Scientist: The target is ribosome-binding factor A from Alphaproteobacteria: MKNTFINLSQRQLRVGEMVRQIISSCFQKDILNEPLFLNNPITVSKVKMSRDLKIANIFIMPLGGKKINEIIDVLNSNKFVFQKELAINIKTKFTPKIMFFLDDTFIEADKINTLLSKERVKKDL

The starting minibinder is: SERFERMFRRLSPLYQEVFRSIARVGKEHGFSEEQAQKAFLRFLELVKKGKPHAAALYEALGVLTGDPELKMEIFRKTIRRILAAQ

Predicted complex (target, then binder):
């Protein structure tokens, strides 16, 4: 049934967007009260849902470019805080399990930070 | 405008490339040069406030669109054009 396959894919996209919005709100509110995030803004670039909708792979981009391994460790060590917020806010039958990953664009974003930082110092002089 | 042009000419080549990349990618997605100018001015404002450049650029592209998928696509293309111009 073509509608069945389209609806399943569409539901993965809809649930993924719901997860992205909820997790992005968690970062905006700084629900961990984590000083590491003050100068290292975290952007959720995408969420990939498994076919059974039980797993949400959350891709982040720490656009500050510093302490990246530390950021990933903090997020994955505190998954239960995000799981709880997800359970409260998501309107699906089952709450997906989450995992945090670096977005592959992070390397390019880090290069931008390095490149343009040189000009800011020179501009002031 | 004339005011934008006068300011723009005094910027470093790297900052000029940031604007050109925003404008070119923005045009590909149906945004005007005036909208690109507003996004670029927002970027400069955020950088002056101390935001990391990539974060400032990402936030500034919100001037063009509130759609997170489109904003990320424009961001990816923009940073790639800036890097390729080096």

All structures and mutation effects here are computed predictions, not measurements.

Does predicted binding survive the binder mutations K51R and I79L intact?

Colleague: Yes, intact, but without a gain, so the starting design remains our baseline. Leucine at 79, in helix 5, lies against the target's E108, A109 and I112, as isoleucine does. Loop residue 51 goes from no lasting contact to grazing target P41.

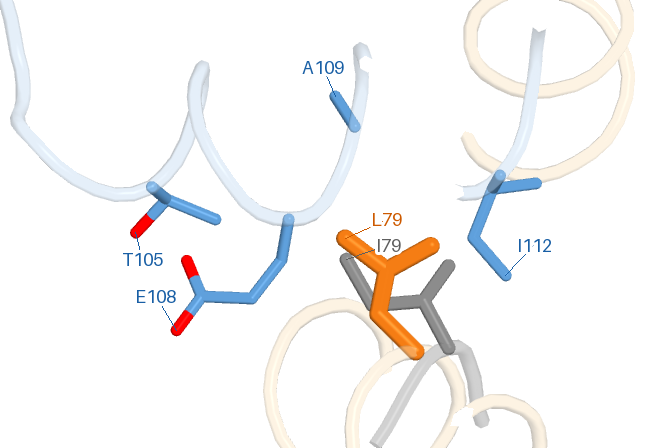
I79L beside target E108, A109 and I112, with the old side chain gray, the new one orange and target residues blue. These views use one predicted model apiece and draw its polar contacts as dashes; the text follows the consensus of the predictions, so the two can differ.

Scientist: Hypothetically, would Y15Q with K51R make binding worse or better?

Colleague: Neither, by the prediction, and the baseline stays. Glutamine at 15, in helix 2, keeps tyrosine's contact with target E119 and adds a hydrogen bond to the backbone of target R120, while arginine again grazes target P41. An extra hydrogen bond need not help, since polar groups give up water to form it.

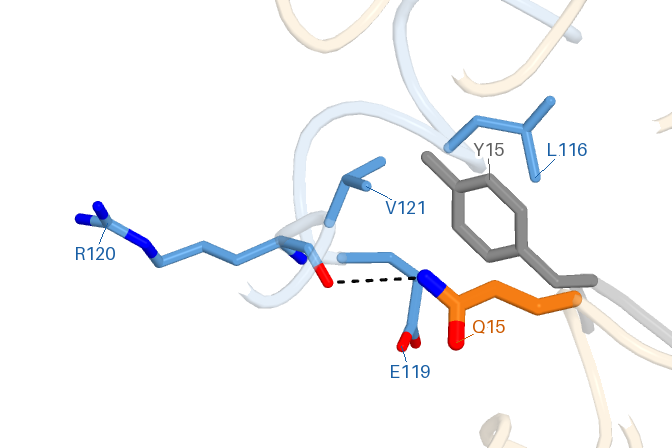
Y15Q beside target L116, E119, R120 and V121.

Scientist: Is the variant with F75W and R80K predicted to strengthen or weaken binding?

Colleague: Neither; predicted binding stays about the same, and neither is kept. In helix 5, tryptophan retains phenylalanine's contacts with target M61 and L63 and also reaches T105 and A109. Lysine at 80 loses arginine's salt bridge to target E108. A gain and a loss may cancel, but this step cannot separate them.

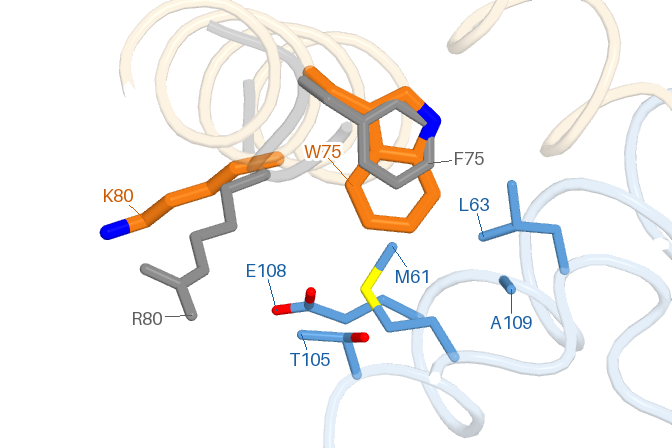
F75W and R80K with target M61, L63, T105, E108 and A109.

Scientist: Is predicted binding lower or higher after F75N and Q86W?

Colleague: Far lower, so both are dropped. In the baseline, binder F75 rests on target M61 and L63, and the terminal Q86 on target L115. The variant cannot be placed reliably on the target. A small polar asparagine plausibly suits that greasy patch poorly, though the bulky tryptophan could also be responsible.

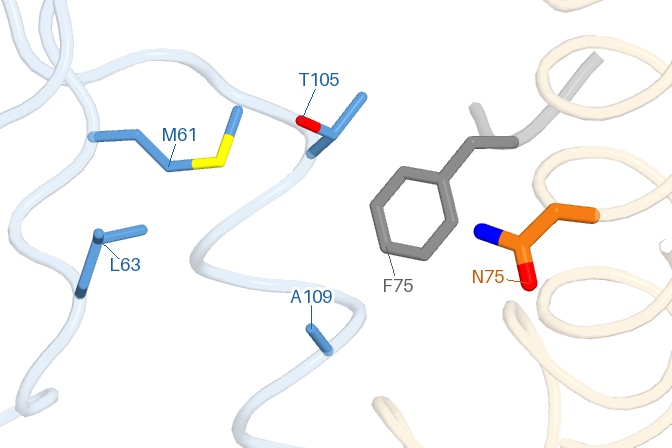
F75N near target M61, L63, T105 and A109.

Scientist: Does modelled binding survive P52A and Y58F?

Colleague: Yes, essentially unchanged, and the baseline stands. Loop residue 52 still meets target G64, and the ring at 58, in helix 4, still covers target T43 and L63. That suggests the tyrosine hydroxyl is dispensable.

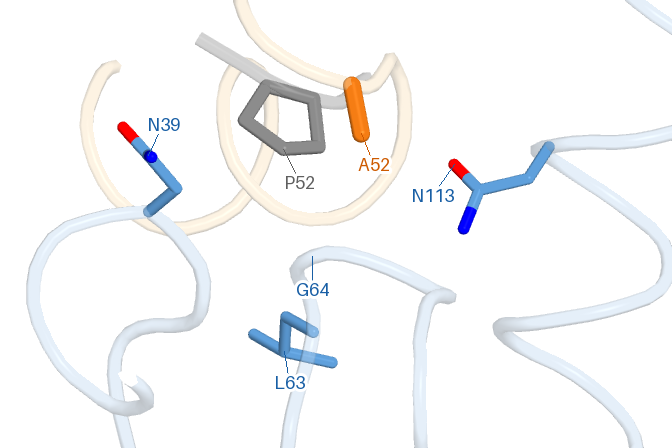
P52A near target N39, L63, G64 and N113.

Scientist: Would R76K with I79M be expected to make binding worse or better?

Colleague: Better, and the pair enters the baseline. Lysine keeps the salt bridge to target D103 and the contact with T105, though not arginine's hydrogen bond to that threonine. Methionine meets the same target residues as isoleucine: E108, A109 and I112. Its flexible, unbranched chain may fit them more comfortably, but either mutation could supply the gain.

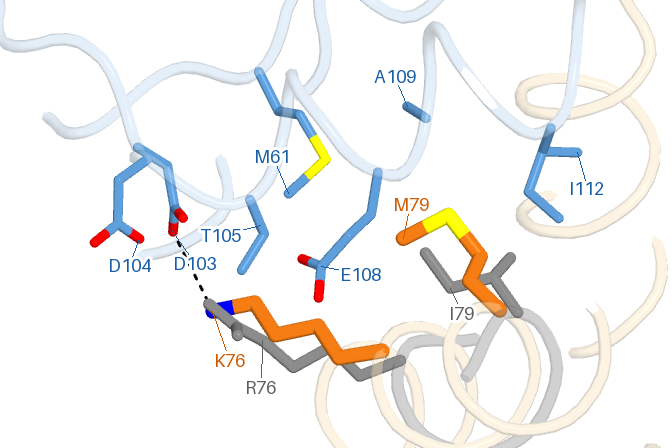
R76K and I79M with target D103, T105, E108, A109 and I112.

Scientist: Are Y58A and F75V predicted to strengthen or weaken binding?

Colleague: To weaken it, so both rings stay. Alanine at 58 loses target T43 and only skims L63, while valine at 75 no longer holds target M61 or L63. Binder R80 also stops packing against target E108. The likely cost is leaving a hydrophobic patch uncovered, despite a new contact between binder A54 and target I112.

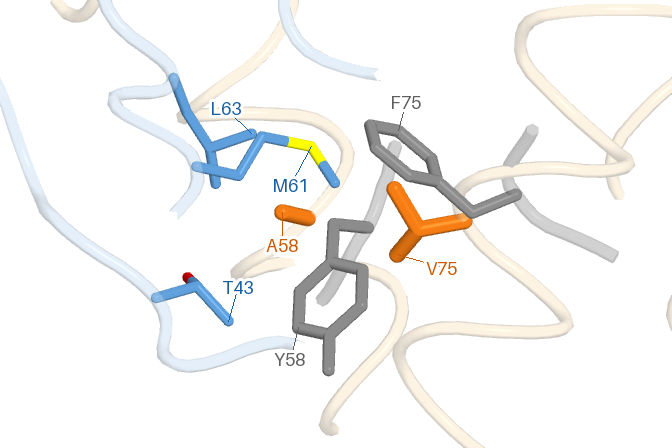
Y58A and F75V with target T43, M61 and L63.

Scientist: Is computed binding lower or higher after L14Y and H53M?

Colleague: Much lower, and both are discarded. Binder L14, in helix 2, normally touches target L115, L116 and E119. Binder H53, in helix 4, leans on target L116 and hydrogen-bonds to its backbone, a bond methionine's side chain cannot replace. With no dependable arrangement for the variant, that explanation remains a guess.

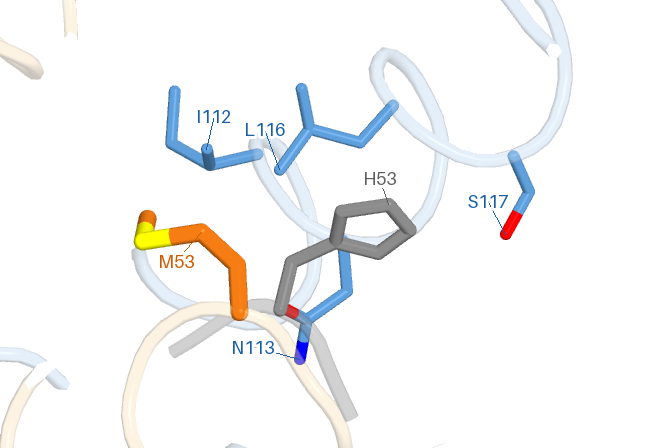
H53M near target I112, N113, L116 and S117.

Scientist: Does predicted binding survive L14A and K48D intact?

Colleague: Yes, and it improves, so both are carried forward. Alanine at 14 only brushes target L116, but binder Y15 now lies against target L116 and R120 and hydrogen-bonds to the L116 backbone. Aspartate at 48, in helix 3, gives up lysine's contacts with target V121 and L125, and binder R10, L11 and L44 also lose contacts with that tail. The tail seems to settle differently, though neither mutation can be credited alone.

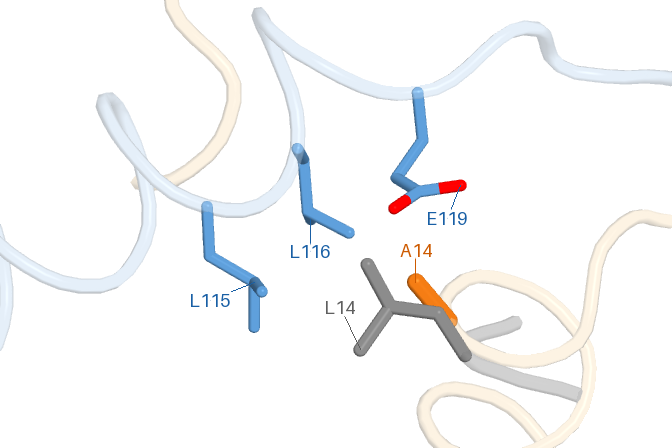
L14A beside target L115, L116 and E119.

Scientist: Hypothetically, would A54Y with L83F make binding worse or better?

Colleague: Far worse in the prediction, so the baseline holds. Binder A54, in helix 4, sits against target A109 and bonds through its backbone to N113. Binder L83, in helix 5, meets target E108, K111 and I112. Aromatic rings may overcrowd these sites, but there is no trustworthy model of the complex to show it.

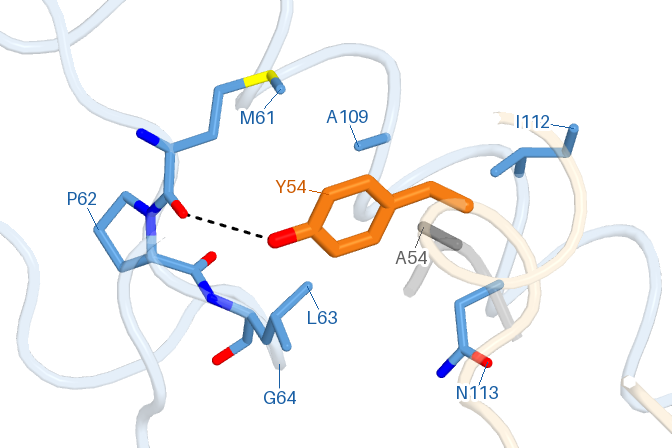
A54Y among target L63, G64, A109, I112 and N113.

Scientist: Is E34K predicted to strengthen or weaken binding?

Colleague: Neither, and it is not adopted. This helix 3 position makes no lasting target contact with either side chain, which probably explains why reversing its charge matters so little.

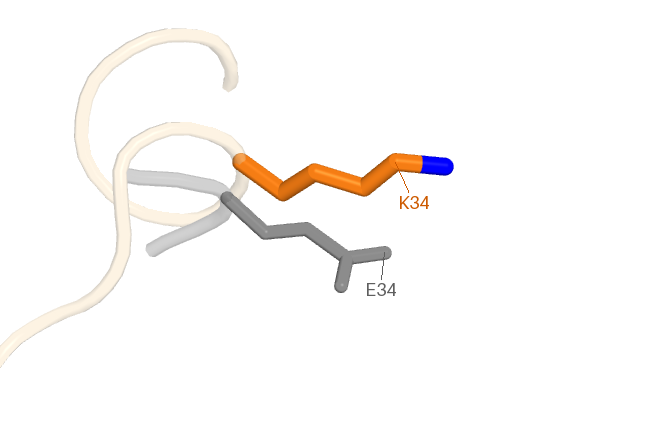
E34K, with no target residue close enough to draw.

Scientist: Is modelled binding lower or higher after V47A?

Colleague: Higher, making this the new baseline. Valine, in helix 3, has no stable target contact, and alanine only grazes target R120. However, nearby binder F43 now reaches target L116. The smaller side chain may let the target settle closer, helping indirectly.

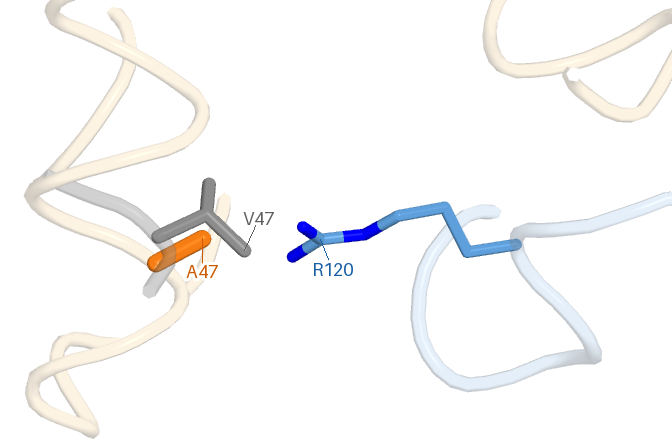
V47A beside target R120.

Scientist: Does predicted binding survive H53F and L83F?

Colleague: No, it weakens sharply, and neither is kept. Phenylalanine cannot make histidine's side-chain hydrogen bond to the target L116 backbone, and at 83 it may crowd target E108, K111 and I112. No reliable placement emerges. Both positions have appeared in earlier large losses, but never alone, so the cause stays unresolved.

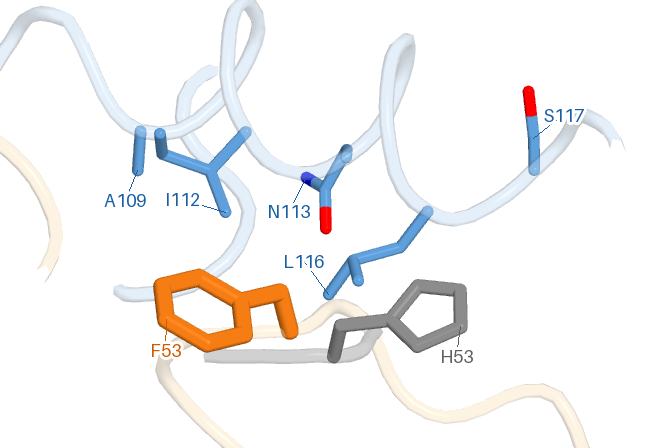
H53F near target I112, N113, L116 and S117.

Scientist: Would F43K with K76R be expected to make binding worse or better?

Colleague: Much worse, so the baseline stays. Lysine at 43 scarcely reaches target L116, which phenylalanine rests against. Arginine at 76 keeps the salt bridge to target D103 and the contact with T105. Putting a charge at a hydrophobic contact looks the likelier problem, though this step does not isolate it.

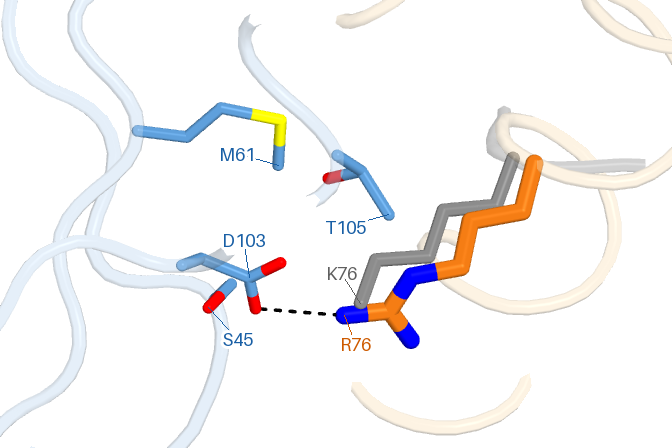
K76R with target S45, M61, D103 and T105.

Scientist: Is A54Q predicted to strengthen or weaken binding?

Colleague: To weaken it greatly, so alanine remains. Glutamine still touches target A109, packs against L63 and N113, and hydrogen-bonds to the L63 backbone. Binder H53 gains contacts too. But the backbone bond from 54 to target N113 disappears, binder P52 leaves target P41, and binder M72 leaves target M61. The longer side chain apparently shifts the binder out of its fit.

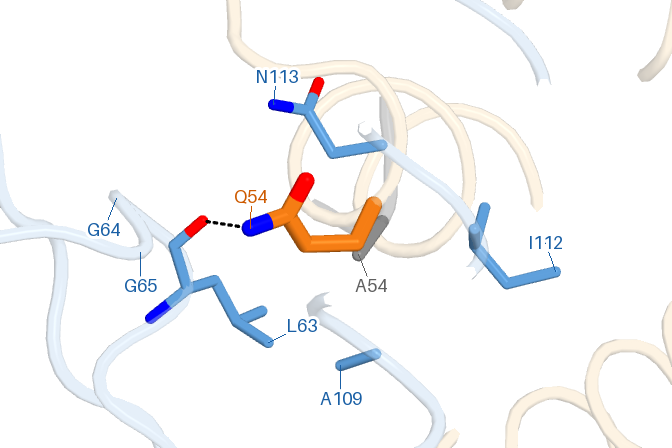
A54Q among target L63, G64, A109 and N113.

Scientist: Is computed binding lower or higher after E69M?

Colleague: Far lower, and it is dropped. Glutamate, in helix 5, only brushes target R20, and methionine only brushes target E17. Losing a negative charge near arginine might matter, but such faint contacts don't explain so large a fall.

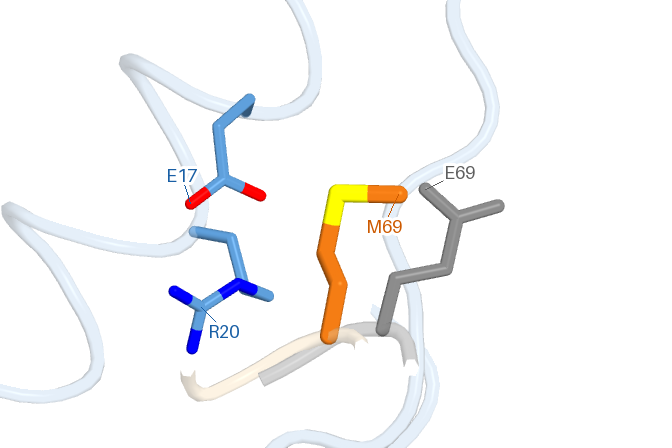
E69M near target E17 and R20.

Scientist: Does modelled binding survive P68S and K76R intact?

Colleague: No, it weakens, and the baseline is unchanged. At 68, in helix 5, a backbone hydrogen bond to target R20 gives way to one from serine's side chain. Arginine at 76 keeps the salt bridge to target D103 and trades packing against T105 for a hydrogen bond. Binder R80 loses its packing against target E108. Either mutation might subtly reposition the helix.

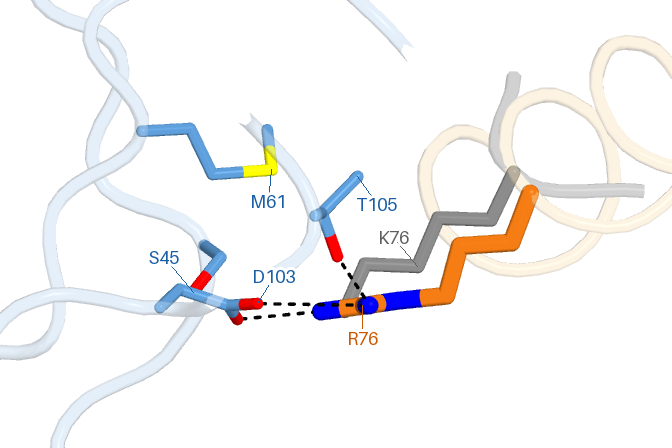
K76R beside target S45, M61, D103 and T105.

Scientist: Hypothetically, would A47L make binding worse or better?

Colleague: Worse, as predicted, so alanine stays. Leucine loses the light touch on target R120 and finds no lasting partner. Binder F43 loses target L116 and binder F75 loses target M61, although binder H53 gains target S117. With both valine and leucine behind alanine, this position seems to need a small side chain.

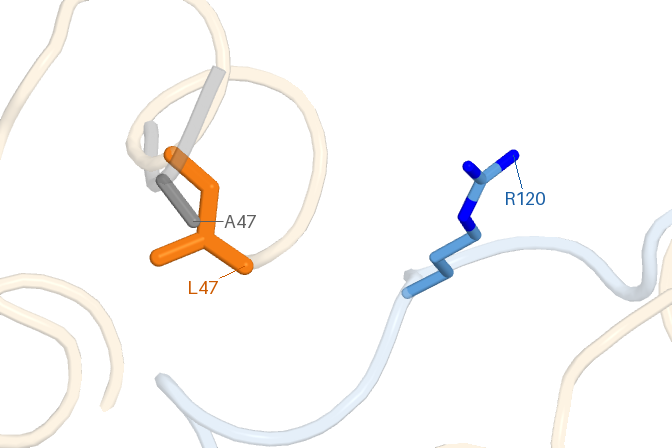
A47L beside target R120.

Scientist: Are S12Y and L44F predicted to strengthen or weaken binding?

Colleague: To weaken it greatly, and neither is kept. Tyrosine at loop position 12 spreads along target E119 through K122 and retains the backbone bond to R120. However, serine's hydrogen bond to the target E119 backbone is lost, as is binder R9's backbone bond to target K122. Residue 44, in helix 3, touches target R120 either way. Added bulk at either site may disturb the tail's hydrogen bonding.

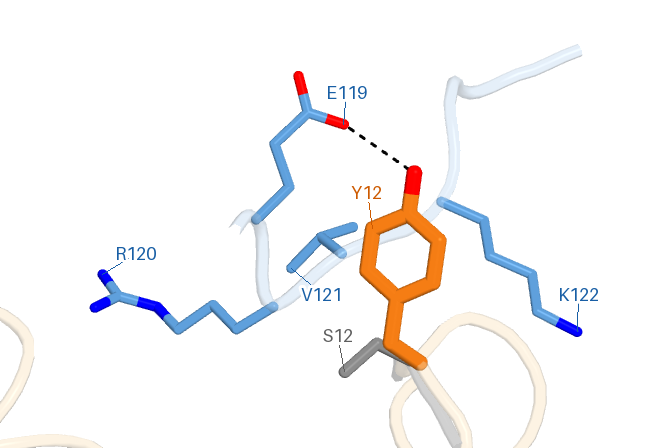
S12Y with target E119, R120, V121 and K122.

Scientist: Which design comes out best overall?

Colleague: The one carrying L14A, V47A, K48D, R76K and I79M, predicted to bind far better than the start: SERFERMFRRLSPAYQEVFRSIARVGKEHGFSEEQAQKAFLRFLELADKGKPHAAALYEALGVLTGDPELKMEIFKKTMRRILAAQ

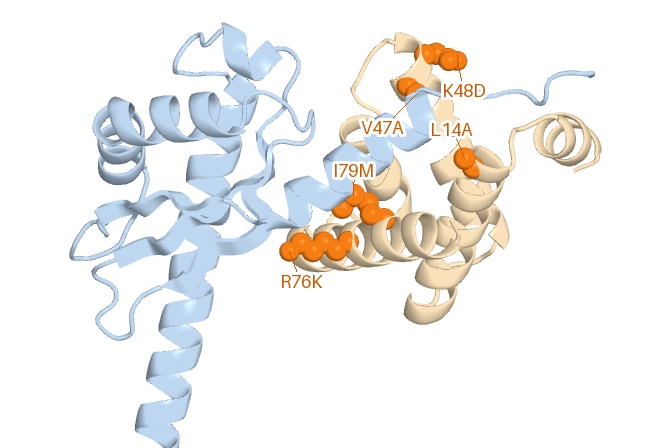
The final complex, with the target pale blue, the binder pale orange and side chains that differ from the start as orange spheres.

Scientist: What does this target want from a binder?

Colleague: The predictions favor hydrophobic cover in two places. Binder Y58, M72 and F75 cover the patch around target M61 and L63, with aromatic rings preferred at 58 and 75. Binder M79, I82 and L83 surround target I112, while binder Y15, V18, F43 and H53 gather around target L116.

They also favor polar partners around that core. In the final model, binder K76, R80 and D48 form salt bridges with target D103, E108 and R120, respectively, and binder S12 and H53 hydrogen-bond to the target's backbone. Glutamate at binder 69 is worth keeping, though the reason is unclear.

Alanine is favored at binder 47 and 54, where larger side chains fare worse even when they add contacts. On the weaker evidence of paired mutations, the predictions also discourage added bulk at 12 and 83, replacing H53, and polar side chains at 43 and 75.